Biochemist: The starting design is an antibody Fv against a STAS/SEC14 domain-containing protein from Adhaeribacter.

The target sequence is: MIPLELTCQNEFVRVETNFDYNYVKITWLQPPSSEIYKRESLAFTHFAIKNNLNNILIDVRERSSLKTIDQDWLVYELFPLFKNRSIRFAYLISIDDFNIMDTYKIHDYILTNPEYNKHVAGMIFLDEAEAQNWLLEIGLYL

The starting design is: VH: EVQLQQSGAELVKPGASVKLSCTASGFTSTQYLMHWVKQRPEQGLEWIGRIFLYFGVAKYDPKFQGKATITADTSSNAAYLQLSSLTSEDTAVYFCARLTLGEDYWGQGTLVTVSS VL: DIVLTQSPASLAVSLGQRATISCRASESLGDSFSNPIHWYQQKPGQPPKLLIYRTSNLASGIPTRFSGSGSRTDFTLTINPVEADDVATYYCQQIKAQPVAFGGGTKLEIK

A model of the two together, with the target as the first chain:
Amino acid sequence: MIPLELTCQNEFVRVETNFDYNYVKITWLQPPSSEIYKRESLAFTHFAIKNNLNNILIDVRERSSLKTIDQDWLVYELFPLFKNRSIRFAYLISIDDFNIMDTYKIHDYILTNPEYNKHVAGMIFLDEAEAQNWLLEIGLYL
Amino acid sequence: EVQLQQSGAELVKPGASVKLSCTASGFTSTQYLMHWVKQRPEQGLEWIGRIFLYFGVAKYDPKFQGKATITADTSSNAAYLQLSSLTSEDTAVYFCARLTLGEDYWGQGTLVTVSS
Amino acid sequence: DIVLTQSPASLAVSLGQRATISCRASESLGDSFSNPIHWYQQKPGQPPKLLIYRTSNLASGIPTRFSGSGSRTDFTLTINPVEADDVATYYCQQIKAQPVAFGGGTKLEIK
Repeated sequence: MIPLELTCQNEFVRVETNFDYNYVKITWLQPPSSEIYKRESLAFTHFAIKNNLNNILIDVRERSSLKTIDQDWLVYELFPLFKNRSIRFAYLISIDDFNIMDTYKIHDYILTNPEYNKHVAGMIFLDEAEAQNWLLEIGLYL
Repeated sequence: EVQLQQSGAELVKPGASVKLSCTASGFTSTQYLMHWVKQRPEQGLEWIGRIFLYFGVAKYDPKFQGKATITADTSSNAAYLQLSSLTSEDTAVYFCARLTLGEDYWGQGTLVTVSS
Repeated sequence: DIVLTQSPASLAVSLGQRATISCRASESLGDSFSNPIHWYQQKPGQPPKLLIYRTSNLASGIPTRFSGSGSRTDFTLTINPVEADDVATYYCQQIKAQPVAFGGGTKLEIK
């Protein structure tokens, strides 16, 4: 596991970074309201884009299932901010049906979409070390 | 190219069990849902359940709880459907399928005939 | 559980005419990206073949004479013009909720 430095934390999210590896991790610490989900997700996305952080780990093990409207917002409003960028993202999930299905539906939509599937790679993990190893496969650019 | 290859037809007696297989090729990952679908002769499509291969987690239509067991082997990229306590109502073609939001893949189907 | 009711159960249409097949959901599917009504064509002895995904998107290799529309509870597959190769059974499907549901099917015949 590579060392991470704390970038910020509030009661809803913790963001940790390793700039040498262009690596950023966001951890959801508790279930957010839709308003908080949008606020924190936008702040994180802008931070990742500004700093060219293309290896993204999203820890949702403590986040509740997303409401349909929030899933739609993620797919139609948030994720397009990464359009035309080469990114790798991994979801760190708990093994329960809602978490698996919510994550899989989003992955399936994005990774089968021709607008993204040429330059975006994504995977779902239960184990953080496995997720990090997949994200940081050096020499697998492009 | 993605392909789903199913095991061959089965002729079985009432009360027995059968285990059907579905092997995927041309996929680079086991991070997908494999679904099982039943179609009785001259009838419609009936969802049995699905499994997320990578994690081996299955879920079923309540009508098939206790009848069907879905398992996976990630090393061989395969899913299995076991049917127990077979009756004539279980005579059908069983399909495996990857049902997605943008593409689908279906196996060729496996006929199970339950006959005394 | 979401129930899909297709109508009609069978349909006879002249070559070159328009065929319309309806699928009604027992509860609203909404307009979400994850609320797909898929339409399948199945010919005897074959697995189902995807025609339309997520209500209105044409699947790869499917002719533009197939189209889908609808929202909430009411969805439609349209074939215009109908050709001889279109003789088949058509199914709607939803994967918004589990159990996954299929409609009862609509048999299309040439008049």

Numbering runs sequentially along each chain. How does the antibody sit?

Structural biologist: All structures and effects of substitutions here are computed, not measured. VH Leu33, Phe52 and Val57 cover a largely hydrophobic patch of target Ile95, Ile100, Met101 and Tyr104, while VH Gln31 and Phe55 meet the strand around target Ile124. VL Phe33 lies among helical target residues, including Val75, Tyr76, Ile106 and Tyr109.

Biochemist: Taking that as the working design, does it bind more or less avidly with serine in place of VH Leu33 and lysine in place of VH Tyr54?

Structural biologist: Far less avidly, by prediction. The leucine rests against target Met101 and Tyr104, and the tyrosine hydrogen-bonds to target Glu130. The variant has no reliable placement, but small, polar serine probably leaves the hydrophobic patch poorly covered.

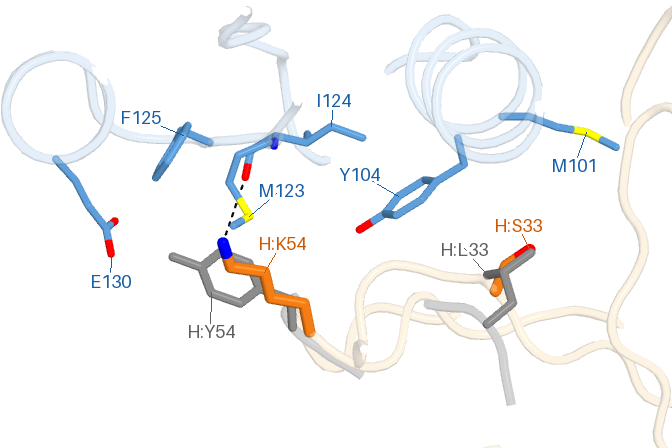
Serine at VH 33 and lysine at VH 54 near target Met101, Tyr104 and Glu130, with old side chains gray, new ones orange and target residues blue. Here and below, any dashes link polar atoms that lie close in one sampled model; the text follows the consensus of the predictions, so the two can differ.

Biochemist: Would asparagine in place of VH Gln31, tyrosine in place of VH Phe52, aspartate in place of VH Glu103 and isoleucine in place of VL Phe33 help or hurt?

Structural biologist: They are predicted to hurt badly. The new contacts are uncertain, but shorter asparagine may miss glutamine's hydrogen bond to the target Ile124 backbone, and isoleucine lacks the broad ring that lies against the helices.

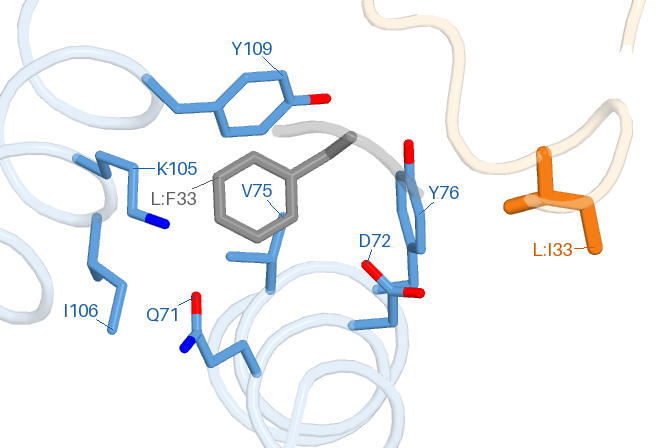
Isoleucine in place of VL Phe33, overlaid on the earlier pose near target Val75, Tyr76 and Tyr109.

Biochemist: Is affinity enhanced by leucine in place of VH Tyr54, arginine in place of VH Val57, alanine in place of VH Leu101 and leucine in place of VL Phe33?

Structural biologist: No, predicted affinity is greatly diminished, and no dependable arrangement emerges. Arginine brings charge where valine touches target Ile95 and Ile100, while alanine trims a side chain resting on target Tyr109. Either could add to the cost of losing the VL ring.

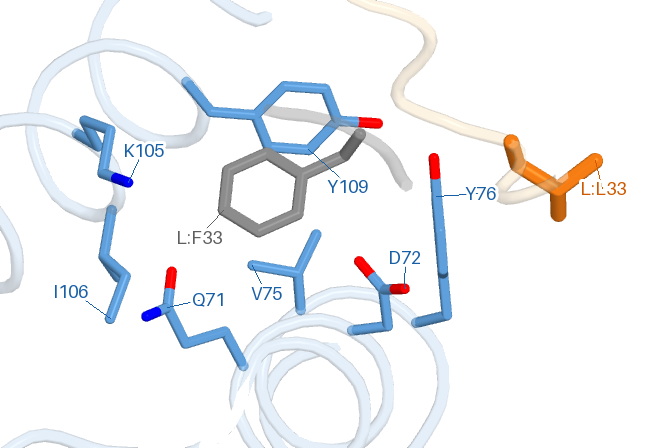
Leucine in place of VL Phe33, overlaid on the earlier pose near target Val75, Ile106 and Tyr109.

Biochemist: How do methionine in place of VH Phe55 and aspartate in place of VH Thr100 affect recognition?

Structural biologist: Predicted recognition suffers severely. The phenylalanine nestles against target Ile93, Ile124, Phe125 and Leu126, and the threonine against target Asp108. Without a trustworthy pose, I can only infer that flexible methionine fits less well or that the two aspartates repel.

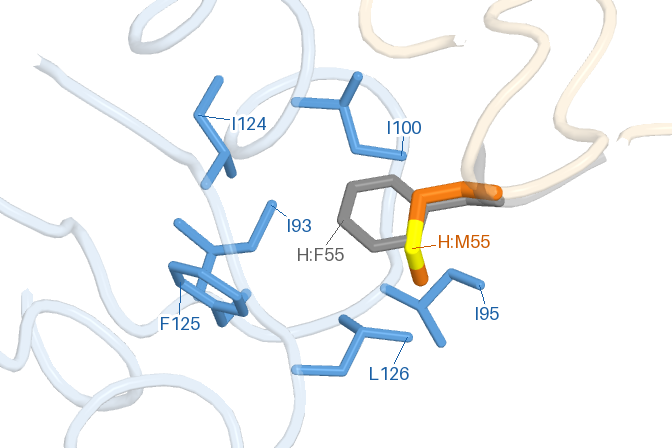
Methionine in place of VH Phe55, overlaid on the earlier pose near target Ile124, Phe125 and Leu126.

Biochemist: With tyrosine in place of VH Phe52 and histidine in place of VL Phe33, is binding more or less avid?

Structural biologist: Much less avid, as modelled, with the geometry unresolved. VH Phe52 contacts target Ile100 and Tyr104, and VL Phe33 also has many hydrophobic neighbours. Both replacements are aromatic but more polar, which suggests that a ring alone is insufficient at one or both sites.

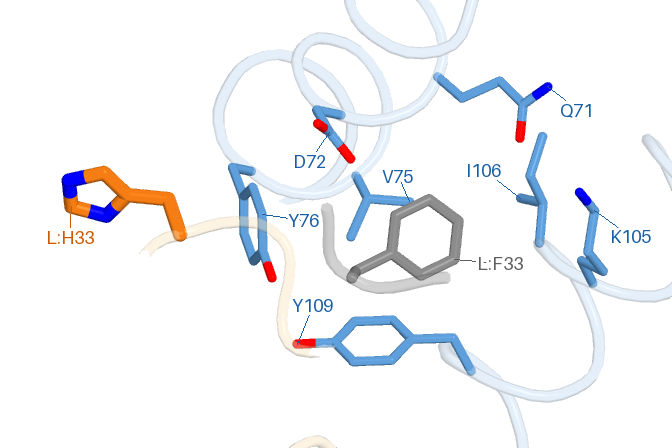
Histidine in place of VL Phe33, overlaid on the earlier pose near target Val75, Tyr76 and Ile106.

Biochemist: Would phenylalanine in place of both VH Tyr32 and VH Leu33, serine in place of VH Tyr54 and aspartate in place of VL Lys96 help or hurt?

Structural biologist: They help in the prediction, and this becomes the working design. VH Phe33 keeps leucine's contacts with target Met101 and Tyr104 and also reaches Ile100. VH Phe32 settles against target Tyr104, which the tyrosine only grazes. VL Asp96 meets target Lys105, replacing a like charge with an opposite one. VH Ser54 gives up the hydrogen bond to target Glu130, so that bond appears dispensable here. Fuller packing and matched charge are both plausible causes, but the trial cannot separate them.

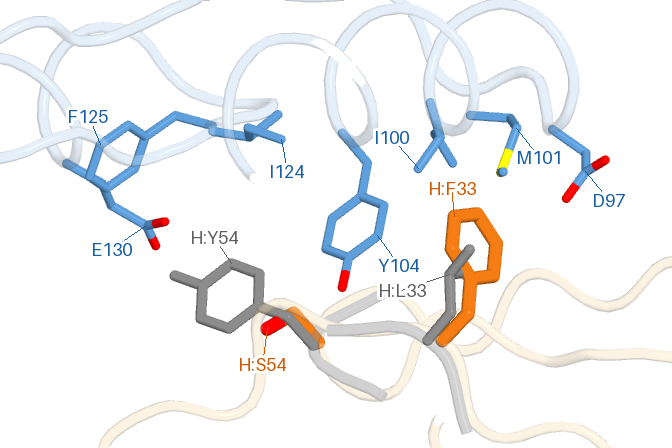
Phenylalanine at VH 33 and serine at VH 54, with target Ile100, Met101, Tyr104 and Glu130.

Biochemist: Does isoleucine in place of both VH Phe32 and VH Phe52 enhance affinity over this working design?

Structural biologist: No, computed affinity falls sharply. Both rings lean on target Tyr104, and VH Phe52 also on target Ile100. The variant cannot be placed reliably, but branched isoleucine may be a poor substitute for flat surfaces around that tyrosine.

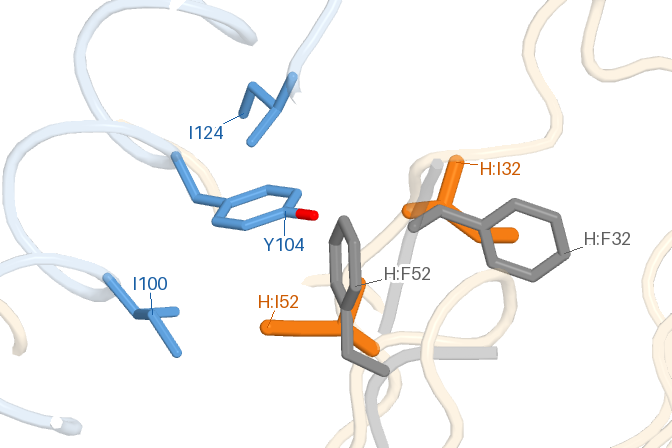
Isoleucine at VH 32 and VH 52, with target Ile100, Tyr104 and Ile124.

Biochemist: What happens to recognition with tryptophan in place of VH Phe33, isoleucine in place of VH Phe52, phenylalanine in place of VH Leu101 and leucine in place of VL Phe33?

Structural biologist: It is predicted to suffer greatly, leaving no clear binding mode. The larger side chains might crowd target Met101 and Lys105, while the other two substitutions remove well-packed rings. All four remain hydrophobic, so shape seems to matter.

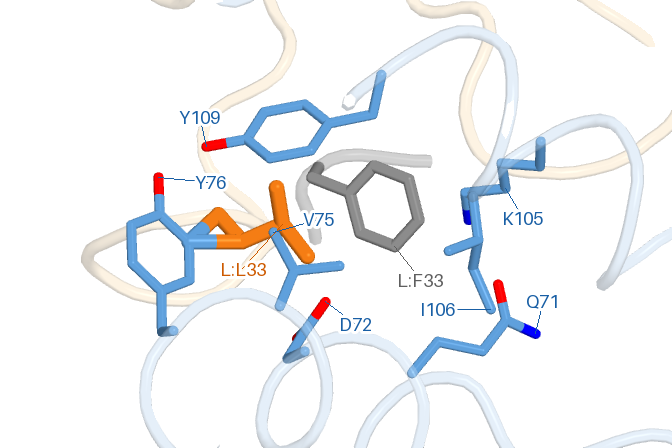
Leucine in place of VL Phe33, with target Val75, Tyr76 and Tyr109.

Biochemist: Does the antibody bind more or less avidly with proline in place of VH Phe52 and glutamate in place of VL Asp96?

Structural biologist: Far less avidly, by prediction, and its position is uncertain. Glutamate preserves the charge facing target Lys105, so I suspect proline more. It removes the aromatic contact with target Ile100 and Tyr104 and may distort the loop.

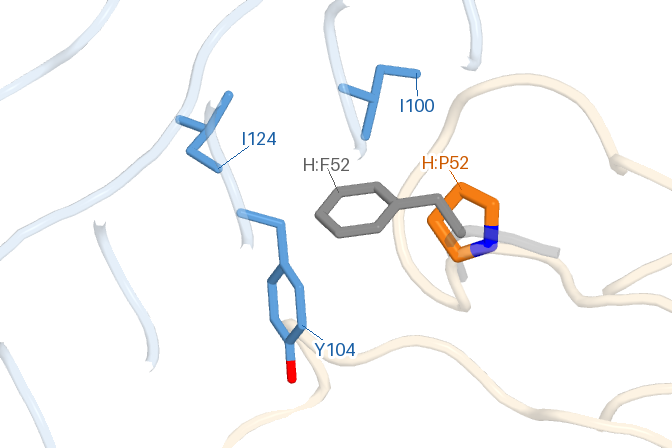
Proline in place of VH Phe52, overlaid on the earlier pose near target Ile100 and Tyr104.

Biochemist: Would tyrosine in place of VH Phe32 and serine in place of VL Ala97 help or hurt?

Structural biologist: They help the modelled interaction, and both enter the working design. The restored tyrosine lies against target Tyr104 as phenylalanine does, and neither residue at VL 97 makes a consistent target contact. The contacts at these positions do not explain the gain.

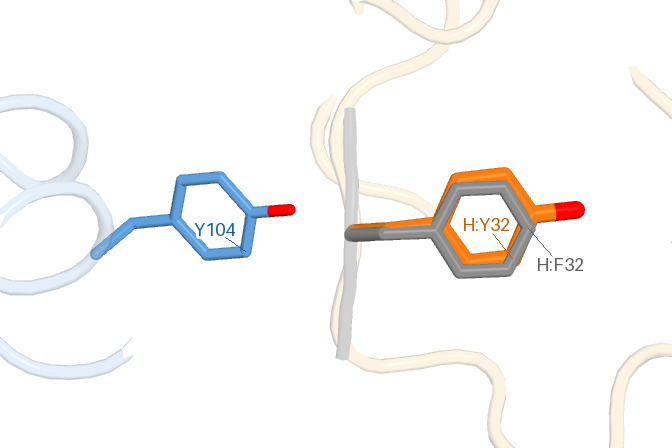
Tyrosine in place of VH Phe32, beside target Tyr104.

Biochemist: Is affinity enhanced by arginine in place of VH Tyr32, leucine in place of VH Phe33, aspartate in place of VL Ser32 and glycine in place of VL Phe33?

Structural biologist: No, expected affinity is much diminished. Three rings disappear from the interface, and aspartate replaces a serine that hydrogen-bonds to target Asp72. Lost packing and repulsion are likely, though there is no settled structure to confirm either.

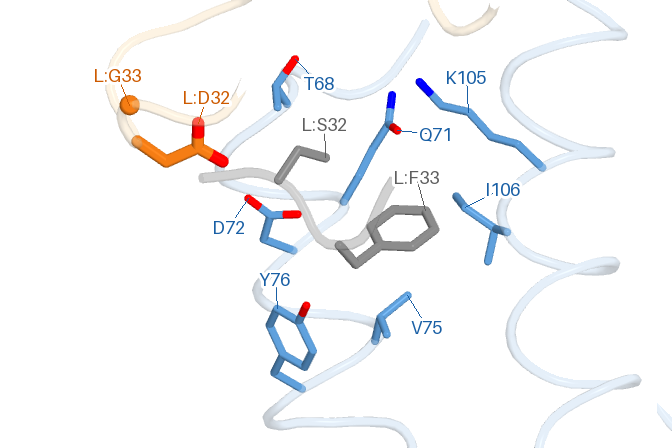
Aspartate at VL 32 and glycine at VL 33, overlaid on the earlier pose near target Asp72, Val75 and Tyr76.

Biochemist: How does recognition respond to tyrosine in place of VH Thr100, aspartate in place of VH Leu101, histidine in place of VL Asp31 and methionine in place of VL Phe33?

Structural biologist: It suffers heavily in the prediction. VH Leu101 touches target Lys105 and hydrogen-bonds through its backbone to target Asp108, whereas aspartate puts a like charge beside that acid. Methionine keeps the backbone bond to target Asp72 but loses target Gln71, Tyr76 and Ile106, and VL Arg54 leaves target Tyr109. The new tyrosine packs against target Tyr104 and Asp108, and histidine brushes target Thr68 and Asp72, apparently without compensating.

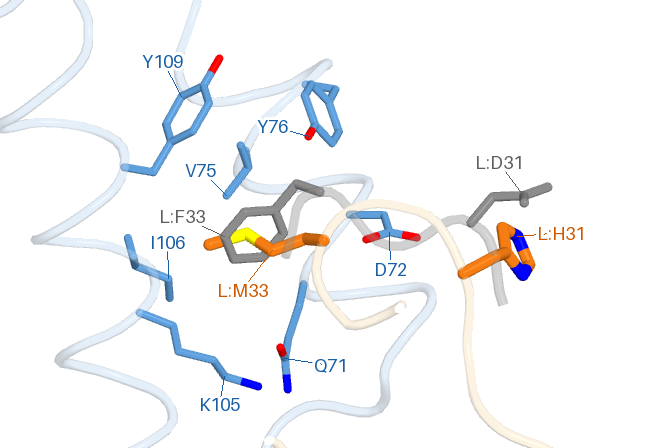
Histidine at VL 31 and methionine at VL 33, with target Asp72, Val75 and Tyr109.

Biochemist: Is binding more or less avid with asparagine in place of VH Gln31, leucine in place of VH Ser54, arginine in place of VH Thr100 and lysine in place of VL Asp96?

Structural biologist: Much less avid, as computed, with no convincing pose. In the working design, VL Asp96 forms a salt bridge with target Lys105, despite lying near target Asp102. Lysine cannot keep that bridge, and shortening VH Gln31 may loosen the hold on target Met123 and Ile124.

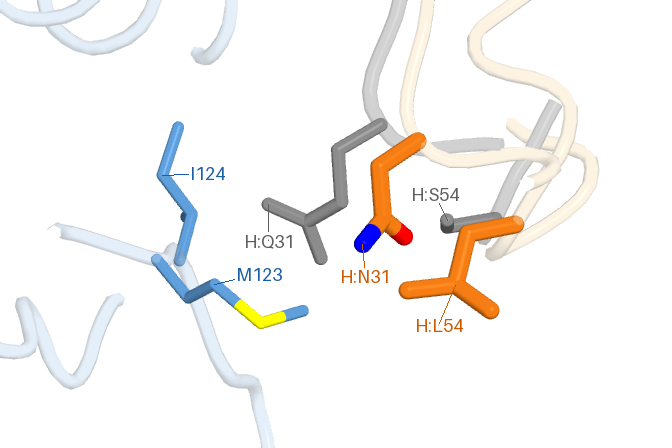
Asparagine at VH 31 and leucine at VH 54, overlaid on the earlier pose near target Met123 and Ile124.

Biochemist: Would asparagine in place of VH Thr30 and leucine in place of VL Ser34 help or hurt?

Structural biologist: They are predicted to hurt. Neither residue at VH 30 steadily engages the target. The serine skims target Lys105, whereas leucine rests on target Gln71, and neighbouring VL Phe33 loses its backbone bond to target Asp72 and its contact with Ile106. The added bulk may unsettle that ring.

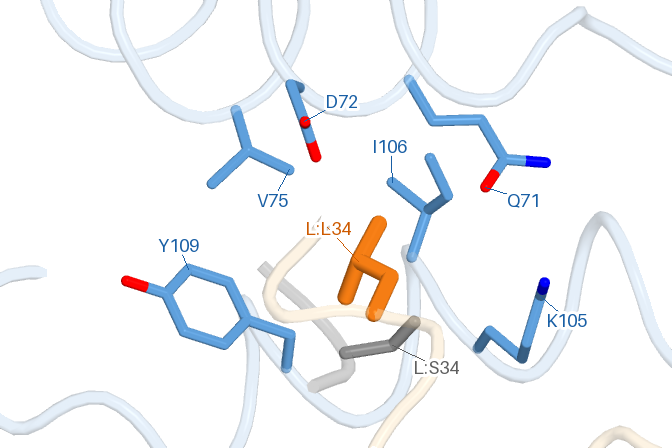
Leucine in place of VL Ser34, with target Gln71, Asp72 and Lys105.

Biochemist: Is affinity enhanced by leucine in place of VH Phe33, asparagine in place of both VH Thr100 and VL Phe33, and phenylalanine in place of VL Ile95?

Structural biologist: No, predicted affinity drops steeply, and the antibody shifts. VH Asn100 hydrogen-bonds to target Asp108, VH Arg98 gains a salt bridge there, and VL Phe95 covers target Met101 and Lys105. But VL Asn33 touches only target Ile69, VH Leu33 misses target Ile100, and VL Ser32 loses target Asp72. The gains seem unable to offset the lost aromatic packing.

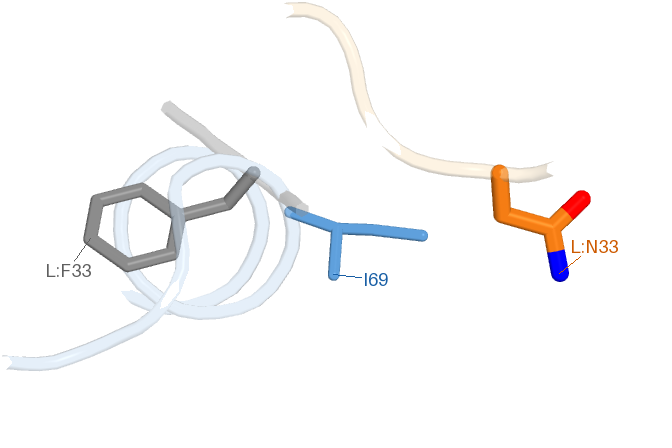
Asparagine in place of VL Phe33 near target Ile69, with the earlier binder overlaid on the new pose.

Biochemist: How is recognition affected by isoleucine in place of VH Phe52, tryptophan in place of VH Val57, proline in place of VL Ser32 and aspartate in place of VL Ser34?

Structural biologist: Modelled recognition suffers greatly, and the new contacts cannot be assigned. Isoleucine removes a ring from target Tyr104, tryptophan may crowd target Ile95 and Ile100, and proline cannot reproduce serine's hydrogen bond to target Asp72.

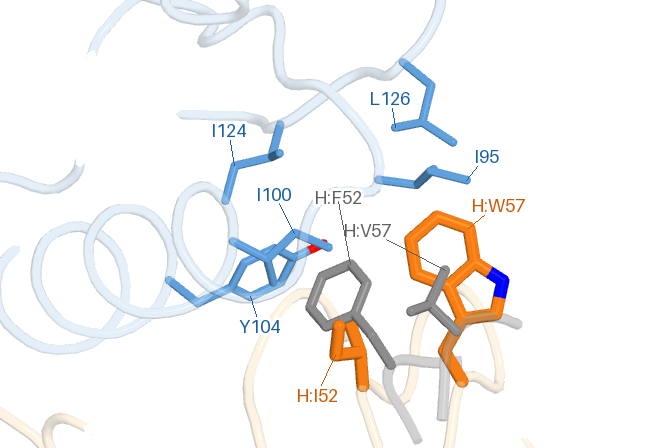
Isoleucine at VH 52 and tryptophan at VH 57, with target Ile95, Ile100 and Tyr104.

Biochemist: Which design is best overall?

Structural biologist: The predictions favor the working design carrying VH Phe33 and Ser54 with VL Asp96 and Ser97. It improves on the start, although its modelled interface is only moderately certain.

Its sequence is: VH: EVQLQQSGAELVKPGASVKLSCTASGFTSTQYFMHWVKQRPEQGLEWIGRIFLSFGVAKYDPKFQGKATITADTSSNAAYLQLSSLTSEDTAVYFCARLTLGEDYWGQGTLVTVSS VL: DIVLTQSPASLAVSLGQRATISCRASESLGDSFSNPIHWYQQKPGQPPKLLIYRTSNLASGIPTRFSGSGSRTDFTLTINPVEADDVATYYCQQIDSQPVAFGGGTKLEIK

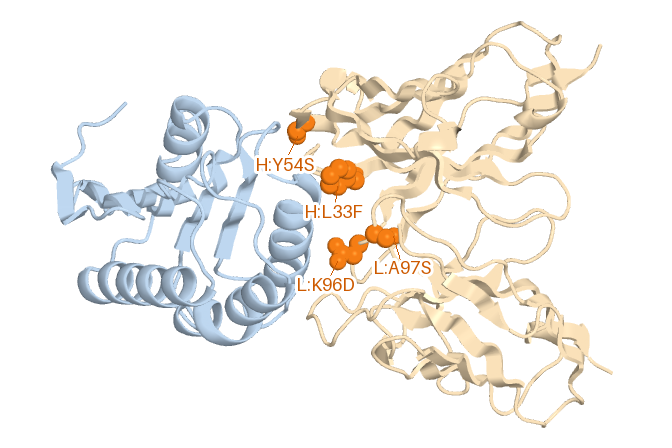
The whole final complex, with the target pale blue, the binder pale orange and side chains that differ from the start as orange spheres.

Biochemist: What does this target want from a binder?

Structural biologist: The predictions favor aromatic packing at two sites: VH Tyr32, Phe33 and Phe52 around target Ile100, Met101 and Tyr104, and VL Phe33 among target Val75, Tyr76, Ile106 and Tyr109. VH Phe55 and Val57 extend the hydrophobic surface. Around it, they favor matched polar partners: VH Gln31 for the target Ile124 backbone, VL Ser32 for target Asp72, the VH Leu101 backbone for target Asp108, and VL Asp96 for target Lys105.

Every trial combines substitutions, so individual preferences remain inferences. Still, the predictions argue against replacing VH Phe52 or VL Phe33 even conservatively, placing acids beside target Asp72 or Asp108, and adding bulk at VL 34, where a new contact may come at the expense of the neighbouring ring.